Substitutions in a nanobody designed against a DUF3173 protein

The target was a DUF3173 domain-containing protein from Bacillota, with this sequence: MLIVTKEDLMNLGYGKYQAEDIIRKAKAVMVSKGYAYYLNKRLGRVPVGAVESVLGIELESIAKEVETVG

The starting nanobody, numbered sequentially along its chain rather than by an antibody scheme, was: EVQLVESGGGVVQPGRSLRLSCAASGFSISRSLMHWVRQAPGKGLEWIGNIANPEFINYNPSLKSLVTISRDDSTNTLYLQMNSLRAEDTAIYYCAKALLYFERGRLIGIMAYWGKGTLVTVSS

Predicted structure:
């Protein structure tokens, strides 16, 4: 599951408060789907799908396999 | 095929307003992070702002009071409204589509697709 944080959103150009607002709304999306884990007010990590729902955009994803550590 | 065509540029007098258009094809702007950027003669690129949807529009703080970004999803067209134009607003204006992806668990956004630009000249 790909995860988005406030810092990721700020790197896209959102201000601190906008990024926090997006995270809050993404948590609300997850709660509405039955995931009570996202009621945690200190939680700052949300699934990319919830962020897509808040922003109305599609994110292109590049799946990176975990490389074997030698 | 992603294509972006800016229009609406030209010569305008200081103090006037101008609206630029960006016609998009090959993708839906309603589902994309779209940017406006400008480049004044002899200067680097200056980011103007972006739009994800009407509730999430972000502006360069130095330009925030002078510009408005909007879009028309039915015509797949992005707009930049500029007011109280000054000589320093003379620039080539570009629209761009972001490519957003994950790299090593971090969300990365780049302005991957650009139009050819439209020239705005603010002169008496």
């Amino acid at each position: 599951m790909l995860i988005v944080t406030k810092e990721d959103l700020m790197n896209l150009g959102y201000g601190k408060y906008q990024a926090e607002d997006i995270i809050r709304k993404a948590k609300a999306v997850m709660v509405s789907k039955g995931y009570a884990y996202y009621l945690n007010k200190r939680l700052g990590r949300v699934p990319v799908g919830a962020v897509e729902s808040v922003l109305g955009i599609e994110l292109e994803s590049i799946a990176k396999e975990v490389e074997t550590v030698g | 095929e992603v294509q972006l065509v800016e229009s609406g540029g030209g010569v305008v007098q200081p103090g006037r307003s101008l609206r630029l258009s960006c016609a998009a094809s090959g993708f839906s702007i309603s589902r994309s992070l779209m940017h406006w950027v400008r480049q004044a003669p002899g200067k680097g690129l200056e980011w103007i702002g972006n739009i994800a949807n009407p509730e999430f529009i972000n502006y360069n703080p130095s330009l925030k009071s002078l510009v408005t970004i909007s879009r028309d999803d039915s015509t797949n067209t992005l707009y930049l409204q500029m007011n109280s134009l000054r000589a320093e607003d003379t620039a080539i204006y570009y629209c761009a589509k972001a490519l957003l992806y994950f790299e090593r668990g971090r969300l990365i956004g780049i302005m991957a697709y650009w139009g050819k630009g439209t020239l705005v000249t603010v002169s008496s």

All structures and effects on binding described here were predicted by a model, and none was measured in a laboratory.

The first candidate carried R31K in CDR1. The binder's Arg31 had rested against target Glu58, forming a salt bridge and a hydrogen bond between their backbones. The modelled interaction was essentially unchanged, and the starting sequence remained the working design. Lys31 made the same contacts, which suggests that either long, positive side chain could partner this glutamate.

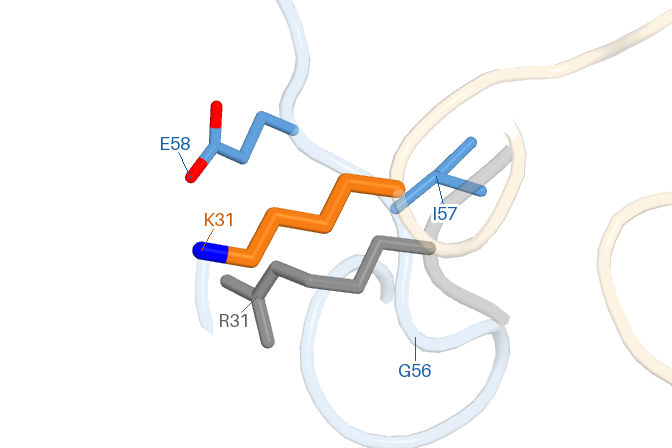
R31K beside target Gly56, Ile57 and Glu58, with the old side chain gray, the new one orange and target residues blue. Throughout, dashed lines are the polar contacts of just the one model drawn; only those that persist from model to model count as bonds in the text.

Next came F56Y in CDR2, where the binder's Phe56 lay against the hydrophobic side chains of target Ile22, Val54 and Leu55. The calculation favored this candidate, and it became the working design. Tyr56 preserved the packing and added hydrogen bonds to target Asp21 and Lys25. In this setting, the hydroxyl probably helped by reaching the polar rim of the patch while the ring stayed in place.

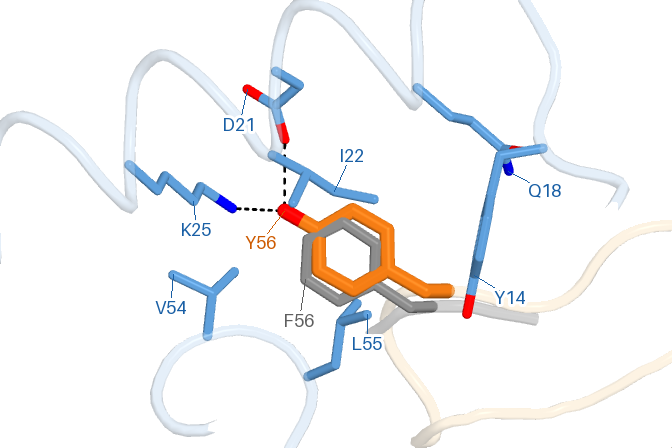
F56Y with target Asp21, Ile22, Lys25, Val54 and Leu55.

The substitution F102V shortened a CDR3 side chain whose ring touched target Leu2, Ile3 and Val48. The result was expected to be a weaker binder, so Phe102 stayed. Val102 reached only Leu2, and a salt bridge gained between binder Arg106 and target Asp8 evidently did not compensate. Valine is hydrophobic too, but it was probably too short to span this surface.

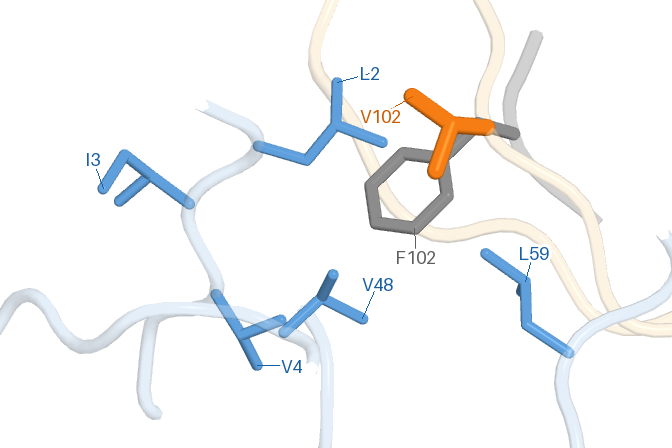
F102V with target Leu2, Ile3, Val4, Val48 and Leu59.

With N58A, CDR2 lost an asparagine that hydrogen-bonded to the backbone of target Gly13 and leaned on Tyr14 and Gln18. By the model, this candidate was more likely to bind, and it was carried forward. Ala58 sat against target Gly13 and Tyr14, and the binder's framework residue Trp47 now met Gly13 too, although binder Leu107 lost touch with target Leu12. A small side chain may have let this target loop settle closer, a fit worth more than the hydrogen bond.

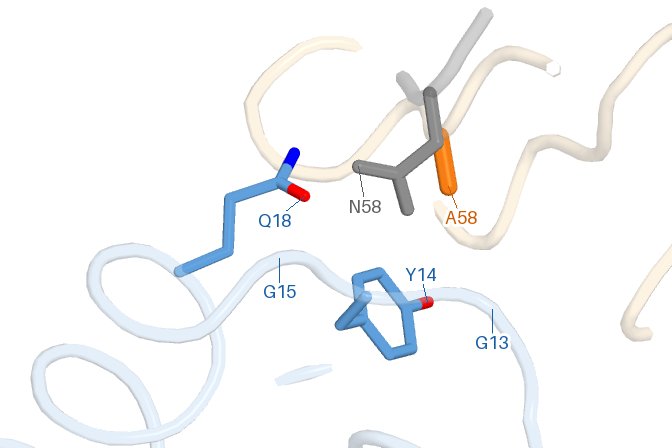
N58A with target Gly13, Tyr14, Gly15 and Gln18.

Y56E put a negative charge in place of the binder's Tyr56, which contacted target Tyr14, Ile22, Val54 and Leu55 and hydrogen-bonded to Asp21 and Lys25. The calculation had no real preference, and tyrosine was retained. Glu56 still touched target Ile22 and Leu55 and formed a salt bridge with Lys25, but it also lay near the negative Asp21. The new attraction may have roughly offset that repulsion and the reduced packing.

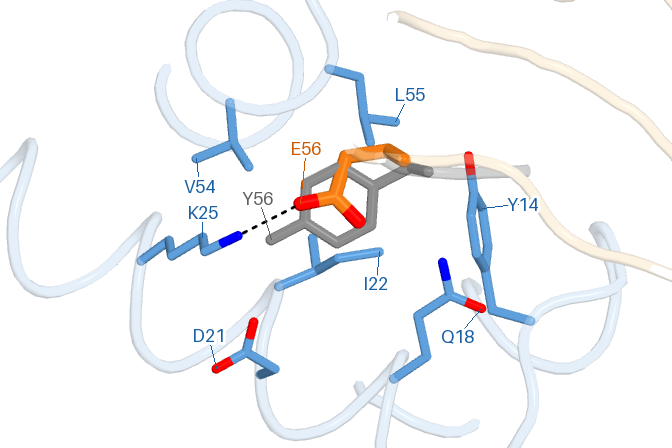
Y56E with target Tyr14, Asp21, Ile22, Lys25 and Leu55.

In CDR3, L107Y replaced a leucine that lay against target Val4 and Asp8. The modelled interaction became much weaker, and the substitution was dropped. Tyr107 spread over target Leu2, Ile3, Val4, Asp8 and Val48, with a backbone hydrogen bond to Asp8. Meanwhile, binder Phe102 lost target Ile3 and Val48, and binder Asn53 lost its hydrogen bond to target Val54. The larger ring probably competed with Phe102 for the same surface, gaining its contacts at a neighbor's expense.

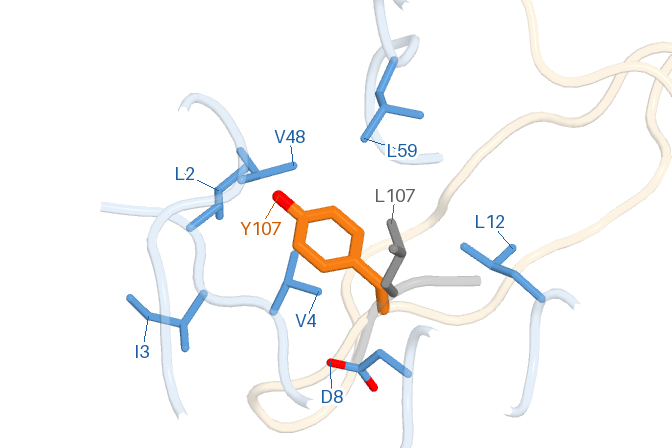
L107Y with target Leu2, Ile3, Val4, Asp8 and Val48.

The next candidate, A58T, changed the binder alanine that sat against target Gly13 and Tyr14. It was strongly disfavored by the calculation, and alanine stayed. Thr58 kept those contacts and added a hydrogen bond to target Gln18, while binder Tyr56 lost contact with target Tyr14. Threonine branches close to the backbone, and that bulk may have disturbed the fit against the loop.

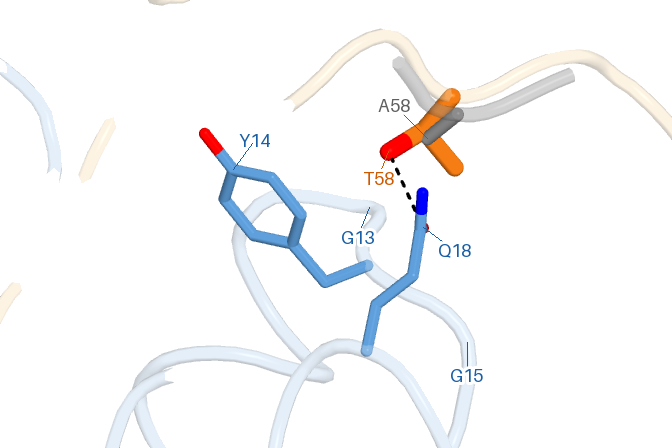
A58T with target Gly13, Tyr14, Gly15 and Gln18.

Three substitutions arrived together in Y56F+L99R+R106K. The binder's Tyr56 had covered the patch around target Ile22 and hydrogen-bonded to Asp21 and Lys25. In CDR3, Leu99 had rested on target Glu60, and Arg106 had only grazed target Asp8. The combination was expected to be a stronger binder and became the working design.

Phe56 kept the packing without the hydrogen bonds, Arg99 added a salt bridge to its contact with target Glu60, and Lys106 merely brushed target Asp8 and Asn11. Binder Lys97 gave up its own salt bridge to Glu60, while binder Leu107 lost target Val4 and gained a backbone hydrogen bond to Asp8. Arginine plausibly suited the acidic Glu60 better than leucine had, but no single substitution can be credited. The hydroxyl at binder position 56 was evidently dispensable in this combination.

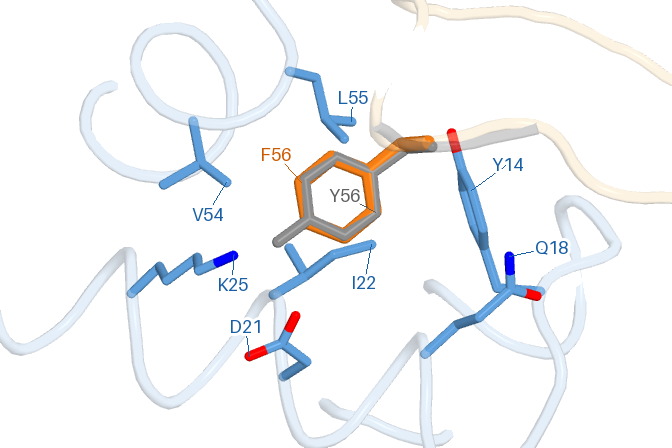
Y56F with target Tyr14, Asp21, Ile22, Lys25, Val54 and Leu55.

L33G removed a CDR1 side chain that made only glancing contact with target Tyr14 and Ile57. The model rated this candidate far less likely to bind, and Leu33 was kept. No reliable bound arrangement emerged, so contacts cannot explain the result. One possibility is that leucine supported the nanobody's own binding loops, whereas glycine left a cavity and a more flexible backbone.

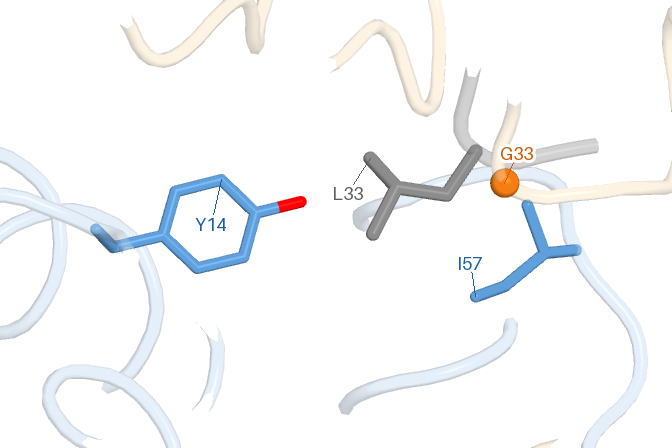
L33G with target Tyr14 and Ile57.

A58Q placed a long amide side chain where the binder's Ala58 met target Gly13 and Tyr14. A much weaker binder was predicted, and the working design stood. Gln58 touched the same residues and hydrogen-bonded to the Gly13 backbone, and binder Leu107 regained target Leu12. However, binder Trp47 came away from Gly13, and the hydrogen bonds from binder Asn50 to target Leu12 and from binder Ile57 to target Gln18 disappeared. The extra length probably pushed the surrounding surfaces apart.

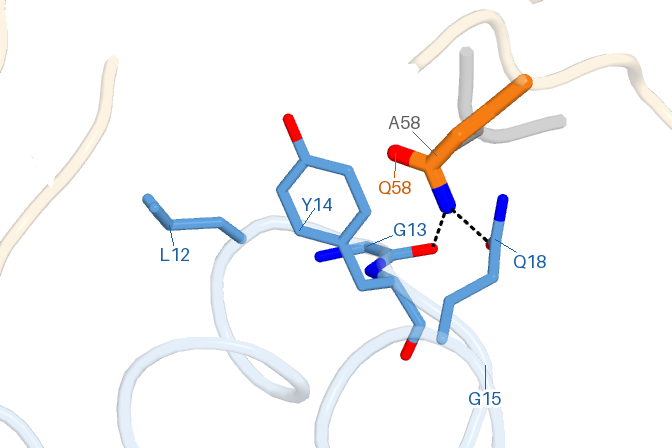
A58Q with target Leu12, Gly13, Tyr14 and Gln18.

Another candidate combined R31Y+L100I+F102R. Binder Arg31 had paired with target Glu58, binder Leu100 had touched target Leu12 and Leu59 while bonding backbone to backbone with Glu60, and binder Phe102 had covered target Leu2, Ile3 and Val48. The calculation heavily disfavored the set, and none of it was kept. Tyr31 retained only the backbone bond to Glu58. Ile100 packed as before, but its backbone bond moved to target Ser61. Arg102 touched Leu2 and hydrogen-bonded to the Ile3 backbone, losing Val48. The missing salt bridge, the shifted backbone pairing and a charge on a hydrophobic patch could each have contributed.

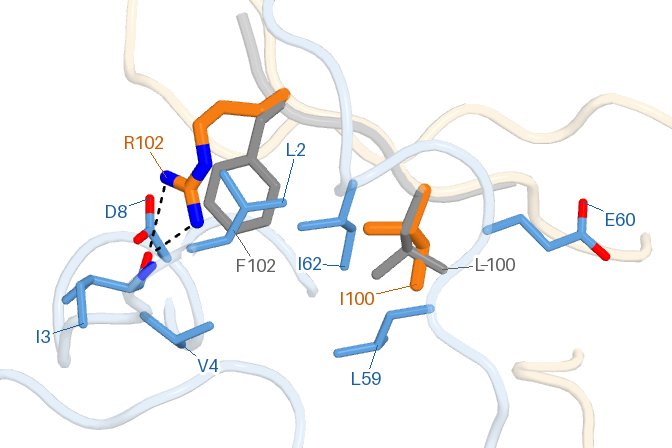
F102R and L100I with target Leu2, Ile3, Leu59 and Glu60.

In A58N+R99V+L100I, the binder residues replaced were Ala58 against target Gly13 and Tyr14, Arg99 in its salt bridge with target Glu60, and Leu100 against target Leu12 and Leu59. The modelled interaction weakened greatly, and the candidate was set aside. Asn58 hydrogen-bonded to target Gly13 and Gln18, but binder Trp47 lost Gly13. Val99 touched Glu60 without a salt bridge, a role that binder Lys97 resumed. Ile100 kept the leucine's contacts, and binder Leu107 gained target Val4 and Leu12. A cost from restoring asparagine would agree with the earlier N58A result, although the three effects cannot be separated.

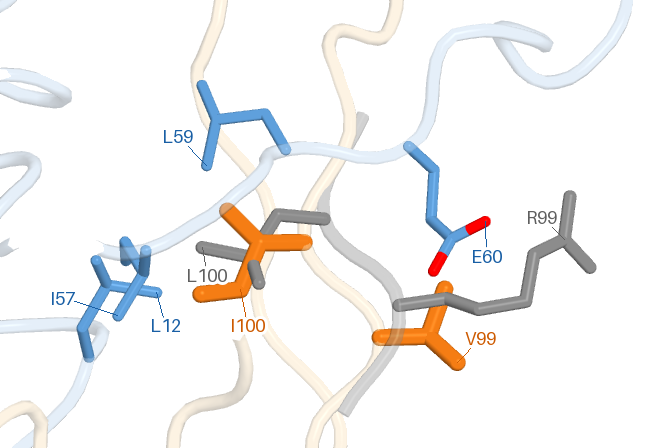
L100I and R99V with target Leu12, Ile57, Leu59 and Glu60.

N53E altered a CDR2 asparagine whose side chain hydrogen-bonded to the backbone of target Val54 and Leu55. Binding became far less likely by the model, so Asn53 remained. Glu53 lay against target Leu55 and Gly56 and made a backbone hydrogen bond with Leu55, but the side-chain bonds were gone. An amide can donate hydrogen bonds to backbone carbonyls and a charged carboxylate cannot, which may explain the loss.

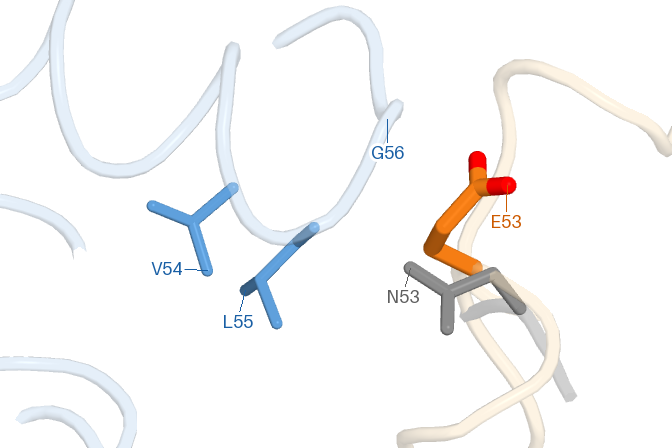
N53E with target Val54, Leu55 and Gly56.

E55Y replaced a binder glutamate in mixed surroundings, salt-bridged to target Lys25 but close to the like charge of Asp21. This candidate was expected to bind about as well as the working design and was not adopted. Tyr55 found no consistent contact with the target, while binder Phe56 picked up target Lys25 and binder Leu107 picked up target Val4. Removing an attraction and a repulsion together probably left little net effect.

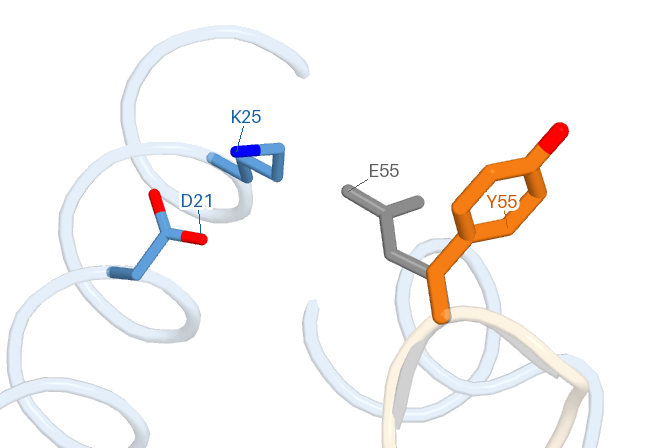
E55Y with target Asp21 and Lys25.

With F56I, a branched aliphatic side chain replaced the binder ring that rested on target Tyr14, Ile22, Val54 and Leu55. The modelled interaction stayed about level, and Phe56 was retained. Ile56 reached the same residues. Binder Glu55 lost both its attractive and its repulsive charge contacts, and binder Leu107 gained target Val4. This patch apparently did not require an aromatic ring.

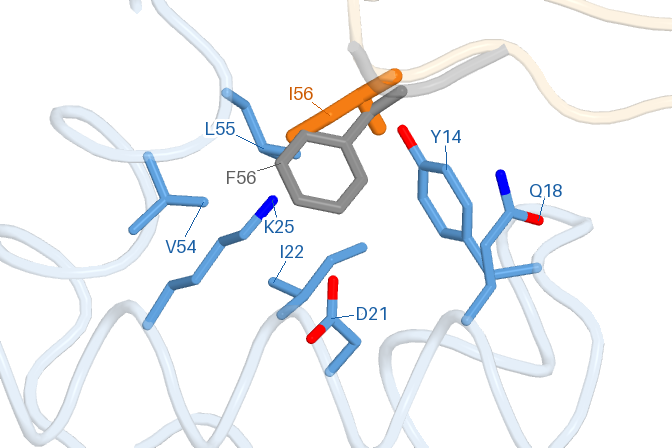
F56I with target Tyr14, Ile22, Val54 and Leu55.

A58K introduced a long, positive side chain in place of the binder alanine next to target Gly13 and Tyr14. It was disfavored by a wide margin in the calculation, and Ala58 stayed. Lys58 still touched those residues, and binder Leu107 gained target Leu12, but binder Trp47 lost Gly13 and binder Phe56 lost Tyr14. Since asparagine, threonine, glutamine and lysine all fared worse than alanine, size was the likeliest common problem.

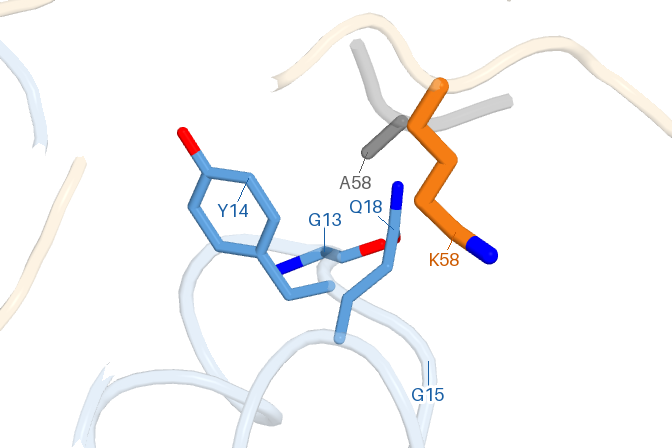
A58K with target Gly13, Tyr14, Gly15 and Gln18.

The best design overall was the one produced by Y56F+L99R+R106K. Because position 56 had returned to phenylalanine, it differed from the start by N58A+L99R+R106K. It was expected to be a much stronger binder than the starting nanobody, with moderate confidence in its predicted interface.

Its sequence was: EVQLVESGGGVVQPGRSLRLSCAASGFSISRSLMHWVRQAPGKGLEWIGNIANPEFIAYNPSLKSLVTISRDDSTNTLYLQMNSLRAEDTAIYYCAKARLYFERGKLIGIMAYWGKGTLVTVSS

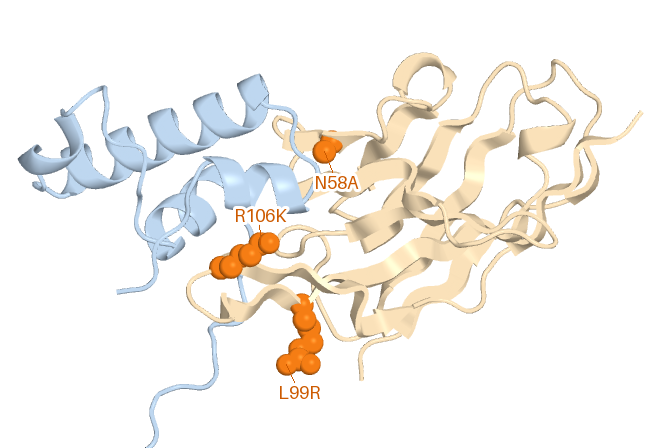
The whole final complex, with the target pale blue, the binder pale orange and the side chains that differ from the start as orange spheres.

In CDR2, the predictions favored a small residue, alanine, at binder position 58, with framework Trp47 beside it on the target's Gly13 and Tyr14 loop. They preferred the hydrogen-bond donor Asn53 to glutamate against the backbone of target Val54 and Leu55. Binder position 56 was more permissive: phenylalanine, tyrosine, isoleucine and even glutamate all lay against target Ile22 and Leu55, with tyrosine ahead of phenylalanine when that was the only change. Binder position 55 tolerated tyrosine, and in CDR1 either arginine or lysine at position 31 served opposite target Glu58.

In CDR3, the predictions favored a large hydrophobic residue at position 102 over target Leu2, Ile3 and Val48, with leucine rather than tyrosine nearby at binder position 107. The best design also had Leu100 on target Leu12 and Leu59 and Arg99 paired with target Glu60, though those positions were changed only in combinations. The changes to avoid, by the model, were enlarging binder residues 58 or 107, shrinking Phe102, making position 53 acidic and reducing Leu33 to glycine. Extra contacts at a substituted residue often brought no predicted benefit when its neighbors lost theirs.